The target is a Pseudomonas lysozyme inhibitor LprI-like N-terminal domain-containing protein.

Target sequence: MRHLALLLLGLCMAISAAESEDPCQQGSAMAANLCHGPAWQAAEDELQRSYDRLLSHFKEYEPELVVELRDAQRSWIRQREQSCSLYARSRVQGSPWTGFWAAQCMAEQARARAAWLKTMLEDEL

Starting minibinder sequence: MSKEEEEFEFKMAMNKARNAFVVSDDEEDVDEKFLNEFINYVKNYVKAHGVDSLYDLLEALKEEKKKSKDFKEFYEYLEKVLEKLIEKAKEN

Predicted complex (target, then binder):
Amino acid sequence: MRHLALLLLGLCMAISAAESEDPCQQGSAMAANLCHGPAWQAAEDELQRSYDRLLSHFKEYEPELVVELRDAQRSWIRQREQSCSLYARSRVQGSPWTGFWAAQCMAEQARARAAWLKTMLEDEL
Amino acid sequence: MSKEEEEFEFKMAMNKARNAFVVSDDEEDVDEKFLNEFINYVKNYVKAHGVDSLYDLLEALKEEKKKSKDFKEFYEYLEKVLEKLIEKAKEN
């Protein structure tokens, strides 16, 4: 019953989708920075809001954790700087694109950190 | 350095300073590493454009403050920093 070999024609047409291209891909670093600028700023703003909400929660309900959260965030900010410098320079050095890759790294890490802070708050509620 | 590149680096320096400001207890506790990156951007901008360009940076900062509903205290902090740099430049 499962030996019916009727349908072999469609398998060769199942090409995996090309990896999503950057919608802001541009021919120069300046154009790419301008195109990505709003998304980068939104990521930084979301990071700030996520931190402020968690901090406010700890101040009200778990004040002993306030210093620990602040210290963790200060350390993370410095660590992000080092990691994104390494990343950007691993892509290219001595180029306007070095700054672009650093900014993209900073934005991606901001989004990841904001999500982690939000998850921590959600677990408290 | 192109105008667009200068604007991007200005925003990067501002956002680094903002991250440091947000996690500080007060203005004296701001991590100097990130504040100094903003100050160094300003100094390099002045070297490229002359001392009167400090007023252009101050105006750019005020425009960013108008756009921000959530970060007015930070922009006021940076205005103070920039105004001190302007004062020092006058004492030359």

All structures here, and the effects of each mutation, are computed predictions rather than measurements.

The first variant is Asn15Tyr + Arg18Lys, in the binder's first helix. Asn15 hydrogen-bonds to the target's Gln41 and lies against Trp40 and Glu44, while Arg18 forms a salt bridge with target Asp45. The pair is expected to reduce affinity sharply, and no reliable binding mode emerges. Tyrosine may be too bulky or lysine too short, but their effects cannot be separated.

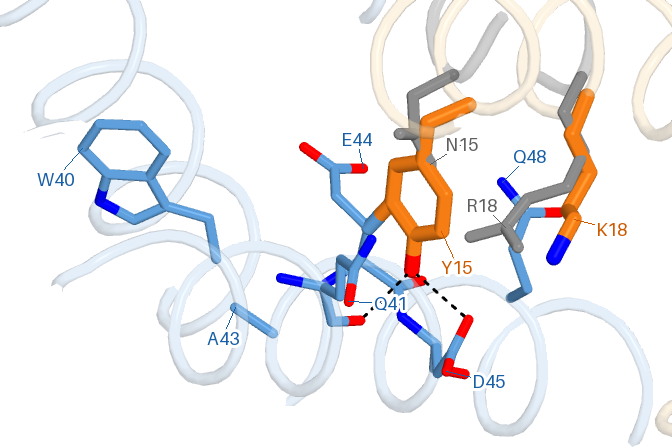
Asn15Tyr + Arg18Lys near target Trp40, Gln41, Glu44 and Asp45, with old side chains gray, new ones orange and target residues blue. The close-ups each come from a single predicted structure, whose polar contacts are dashed; the discussion ignores those that don't recur across predictions.

Arg18Gln + Asp70Gly alters the same arginine and a loop aspartate that grazes the target's Arg49. Predicted affinity falls steeply, and the binder's placement becomes uncertain. Glutamine cannot form a salt bridge with target Asp45, and glycine may loosen the loop; either could be responsible.

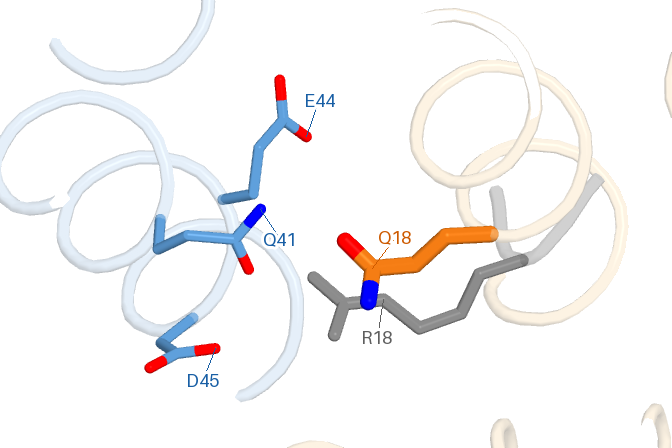
Arg18Gln near target Gln41, Glu44 and Asp45.

Phe8Tyr adds a hydroxyl to a first-helix ring that rests on the target's Asn33. Affinity is expected to stay about the same. Tyrosine also reaches target Leu34 and Trp40, suggesting that this patch accepts either ring, and Phe8 is retained.

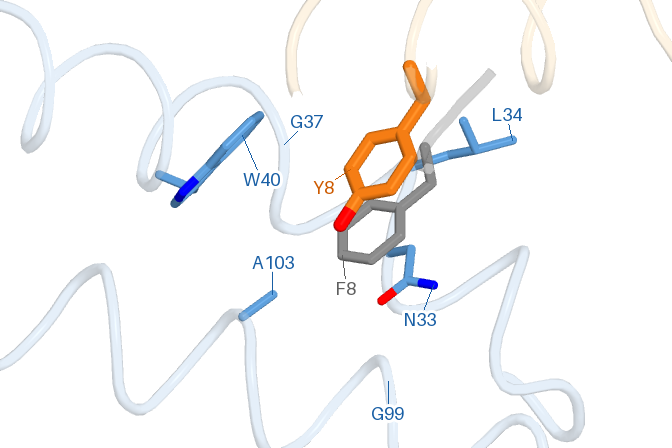
Phe8Tyr beside target Asn33, Leu34, Gly37 and Trp40.

Asp25Glu + Ser68Asn changes two binder loops. Asp25 forms a salt bridge with the target's Arg70, while Ser68 has no lasting contact. The combination is expected to enhance affinity and becomes the best design so far. Glu25 lies against target Arg70 without the salt bridge, Asn68 brushes Arg49, and the binder's Lys33 gains a salt bridge with target Glu81. These shifts do not clearly explain the gain.

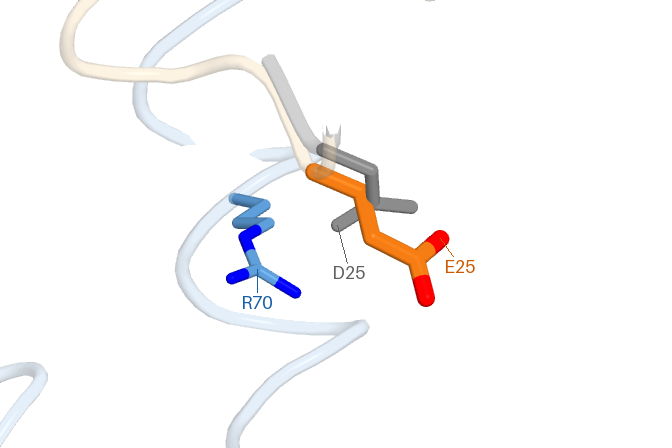
Asp25Glu beside target Arg70.

Val23Pro acts just past the binder's first helix, where valine nestles among the target's Tyr51, Gln73, Arg74 and Ile77 and makes a backbone hydrogen bond to Arg74. A large loss of affinity is predicted, with no dependable docked structure. Proline restricts the backbone, which the loop may not accommodate in this sequence context.

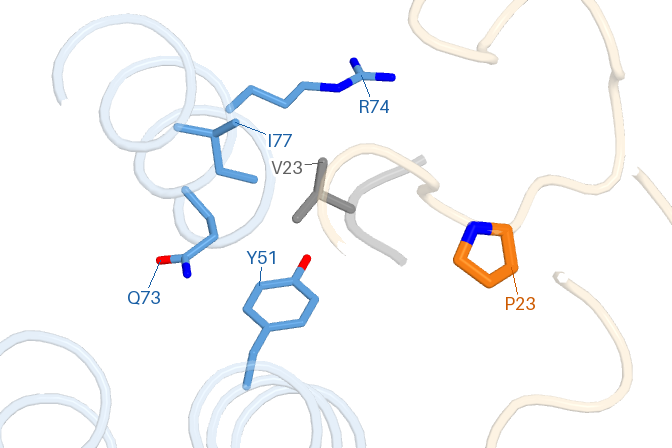
Val23Pro laid onto the earlier design's pose, among target Tyr51, Gln73, Arg74 and Ile77.

Arg18Asn shortens the side chain that now lies along the target's Asp45 and Gln48 and pairs with the charge of Asp45. This is expected to reduce affinity. Asn18 hydrogen-bonds to target Gln48, but the salt bridge disappears, as do those from binder Lys16 to target Glu81 and binder Asp70 to target Arg49. Arginine's combination of reach and charge probably matters here.

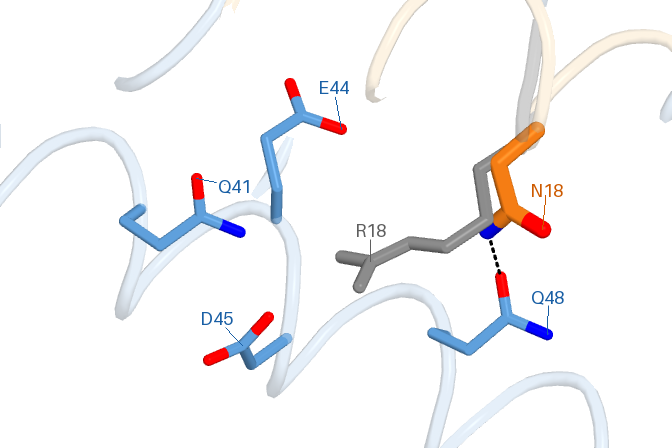
Arg18Asn near target Glu44, Asp45 and Gln48.

Val22Met sits at the end of the binder's first helix, where valine touches the target's Gln48 and Tyr51. Methionine is expected to enhance affinity and is carried forward. It keeps only the Gln48 contact, while the binder's Phe71 gains one with target Asp45. A longer, flexible side chain may let this region settle better, though the contacts offer little explanation.

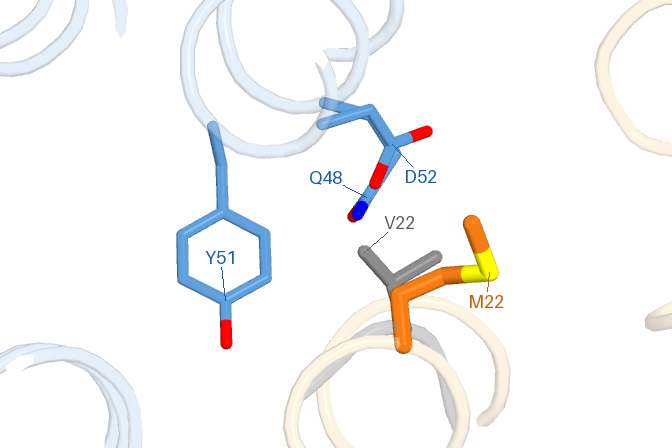
Val22Met near target Gln48, Tyr51 and Asp52.

Val23Ile + Asp31Ser enlarges the valine in the pocket around the target's Ile77 and replaces a loop aspartate paired with target Arg78. Expected affinity declines. Ile23 keeps most of valine's contacts but loses target Tyr51. Ser31 makes no persistent contact, and the binder's Phe34 also leaves Arg78. Releasing that arginine is a plausible cause, although isoleucine may contribute.

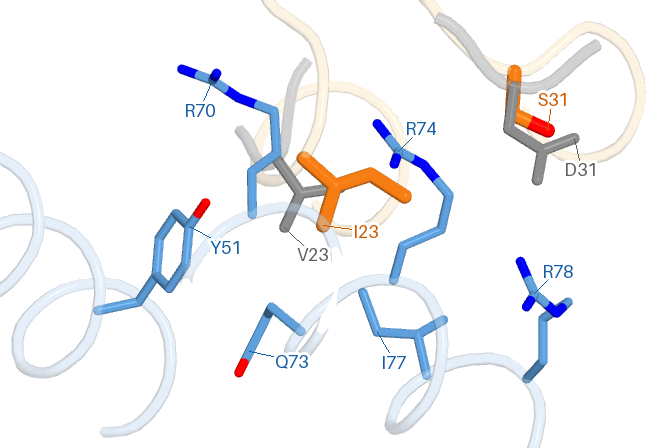
Val23Ile + Asp31Ser near target Tyr51, Arg74, Ile77 and Arg78.

Glu4Ile + Val23Arg changes a first-helix glutamate that only skims the target's Leu34, along with the same pocket valine. Together they are expected to reduce affinity greatly, and the complex has no trustworthy arrangement. A long, positive side chain probably fits poorly near target Arg70 and Arg74, but Ile4 cannot be ruled out.

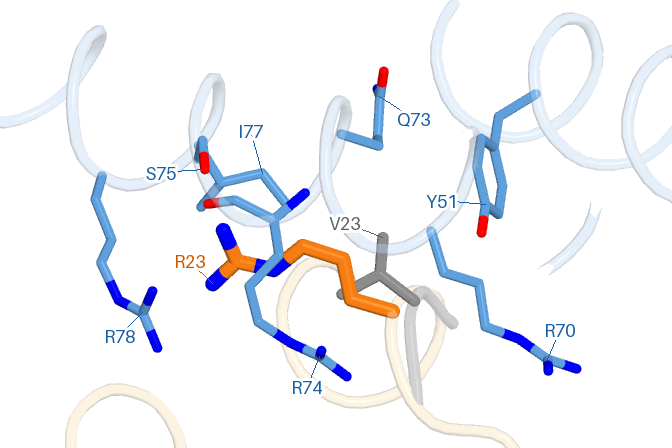
Val23Arg laid onto the earlier design's pose, near target Tyr51, Arg70, Arg74 and Ile77.

Asn19Tyr + Val23Leu enlarges two binder residues that both touch the target's Ile77. Predicted affinity is essentially unchanged, and neither mutation is kept. Tyr19 lies against target Glu44 and Ile77 and hydrogen-bonds to Glu44 and Arg80, while Leu23 loses target Tyr51 and the backbone bond to Arg74. Gains at one position may offset losses at the other.

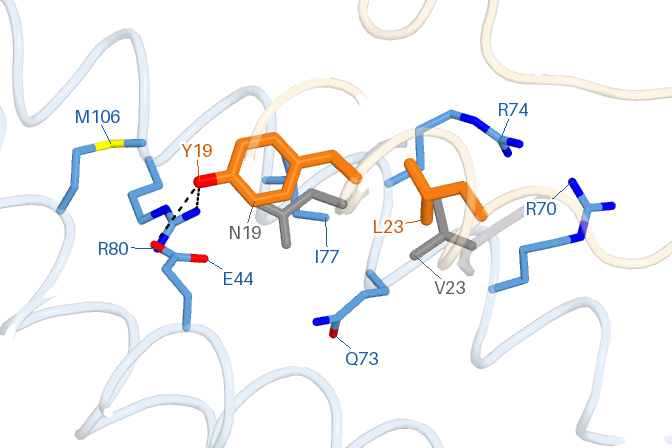
Asn19Tyr + Val23Leu near target Glu44, Arg74, Ile77 and Arg80.

Glu5Lys + Phe8Arg puts positive charges early in the binder's first helix. Glu5 rests on the target's Met30, and Phe8 now covers target Asn33, Leu34, Gly37 and Trp40. The expected result is much lower affinity. Lys5 has no stable contact and Arg8 retains only Asn33. Arginine is probably a poor substitute for a ring on this largely nonpolar patch, though the lysine may share the cost.

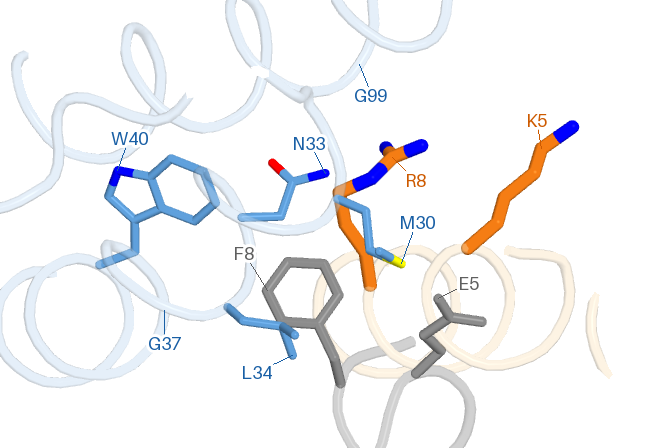
Glu5Lys + Phe8Arg near target Met30, Asn33, Leu34 and Trp40.

Glu5Asp shortens the binder side chain on the target's Met30 while preserving its charge. It is expected to reduce affinity. Asp5 still touches Met30, and the contact that disappears is a distant one, between binder Phe34 and target Arg78. Local contacts leave the result unexplained, but aspartate's weaker preference for helices could play a part.

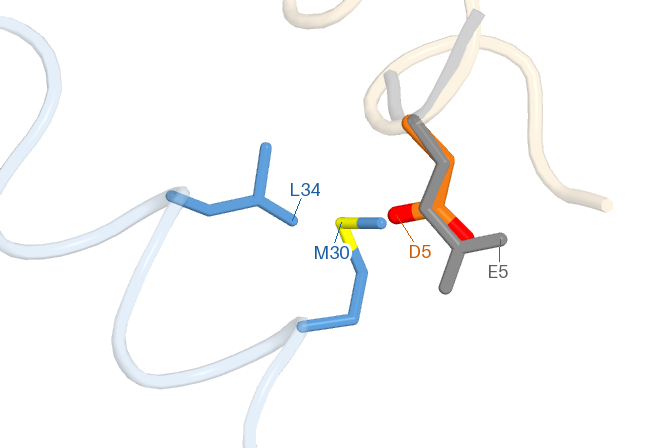
Glu5Asp beside target Met30 and Leu34.

In Asn15Leu + Asp70Glu, the binder's asparagine starts out hydrogen-bonded to the target's Gln41 and touching Glu44, and its aspartate forms a salt bridge with target Arg49. Lower affinity is predicted. Glu70 preserves the bridge, whereas Leu15 touches both neighbors without a hydrogen bond, and the binder's Val23 loses its backbone bond to target Arg74. Leucine against polar residues is the likelier cause, though it is not tested alone.

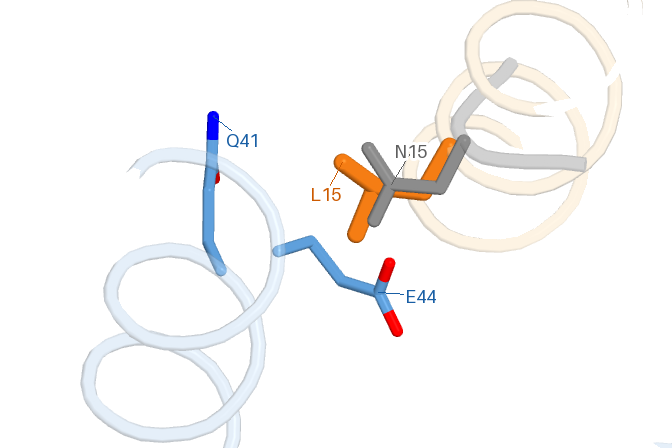
Asn15Leu beside target Gln41 and Glu44.

Val23Pro + Ser24Ala changes the valine held by the target's Tyr51, Gln73, Arg74 and Ile77, plus a loop serine in slight contact with target Arg70 and Arg74. This variant is expected to enhance affinity and becomes the best design so far. Pro23 keeps valine's contacts except Tyr51, and the backbones of both new residues hydrogen-bond to Arg70. The binder's Met22 also reaches target Gln73, and its Asn19 bonds to target Arg80. Since proline previously cost predicted affinity, Ala24, Met22 or both may let the loop adopt a shape that accommodates it.

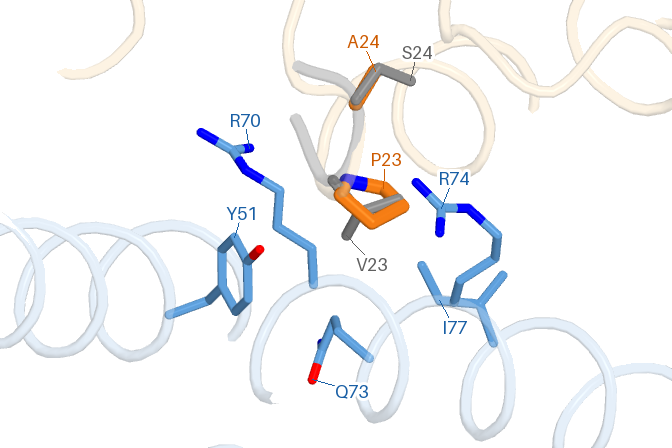
Val23Pro + Ser24Ala near target Arg70, Gln73, Arg74 and Ile77.

Met22Arg + Phe71Asp introduces charges at two nonpolar binder positions. Met22 now contacts the target's Leu47, Gln48, Tyr51 and Gln73, and the loop residue Phe71 covers target Asp45, Gln48 and Arg49. Affinity is expected to drop substantially. Arg22 keeps Tyr51 and forms a salt bridge with target Asp52, but Asp71 disengages and the binder's Asp70 loses its bridge to Arg49. The new charge pair apparently cannot make up for the lost packing around Gln48.

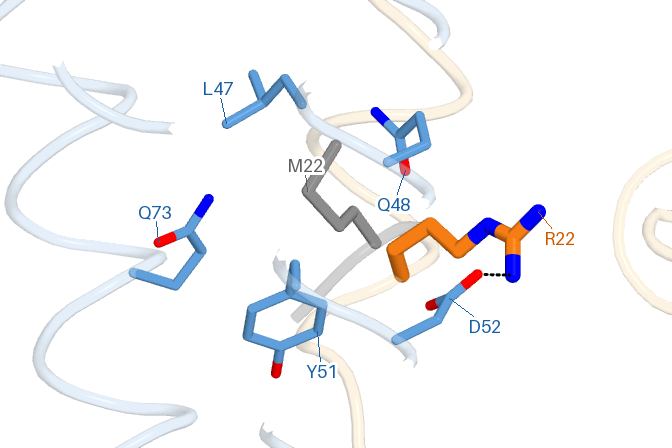
Met22Arg near target Leu47, Gln48, Tyr51, Asp52 and Gln73.

Phe34Met replaces a ring in the binder's second helix that lies against the target's Ile77 and Glu81. Little change in affinity is expected, so phenylalanine stays. Methionine keeps only Ile77, suggesting that nonpolar cover there matters more than the ring itself.

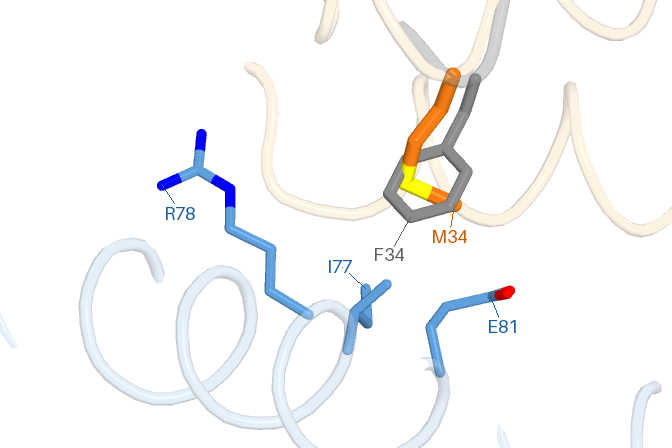
Phe34Met near target Ile77, Arg78 and Glu81.

The best design overall carries Val22Met + Val23Pro + Ser24Ala + Asp25Glu + Ser68Asn. It has a confidently modelled interface and is expected to bind much more tightly than the starting design.

Final sequence: MSKEEEEFEFKMAMNKARNAFMPAEDEEDVDEKFLNEFINYVKNYVKAHGVDSLYDLLEALKEEKKKNKDFKEFYEYLEKVLEKLIEKAKEN

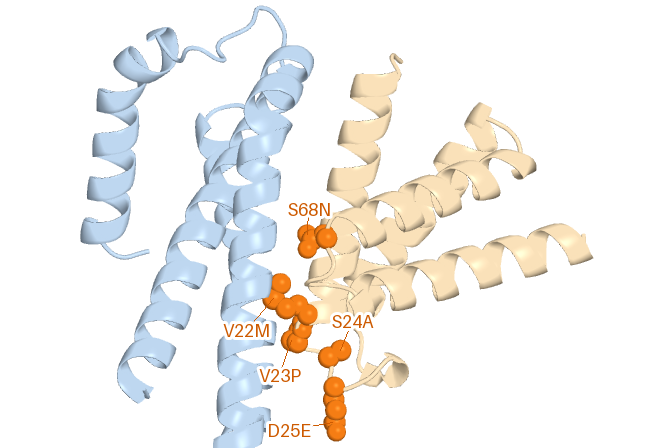
The final complex, with the target pale blue, the binder pale orange and side chains that differ from the start as orange spheres.

For this target, the predictions favor a helix with well-placed nonpolar side chains, flanked by acidic loops. Binder position 8 suits an aromatic ring over target Leu34 and Trp40, while Met22 and Phe71 pack around target Gln48. Position 34 can cover target Ile77 with either phenylalanine or methionine. Pro23 is favored beside target Arg74 and Ile77 in the company of Met22 and Ala24, where the loop backbone also engages target Arg70.

The favored polar contacts are binder Arg18 with target Asp45, Asn15 with target Gln41, Lys16 with target Glu81, and Asn19 with target Arg80 and Glu81. The binder's Asp29, Asp31 and Asp70 meet the target's Arg74, Arg78 and Arg49, respectively. Among single mutations, the predictions argue against shortening Glu5 to aspartate, replacing Arg18 with asparagine, and placing Pro23 between Val22 and Ser24. On the less certain evidence of paired mutations, they also disfavor charges at binder positions 8, 22, 23 and 71, larger hydrophobic residues at 15, and removing the acid at 31.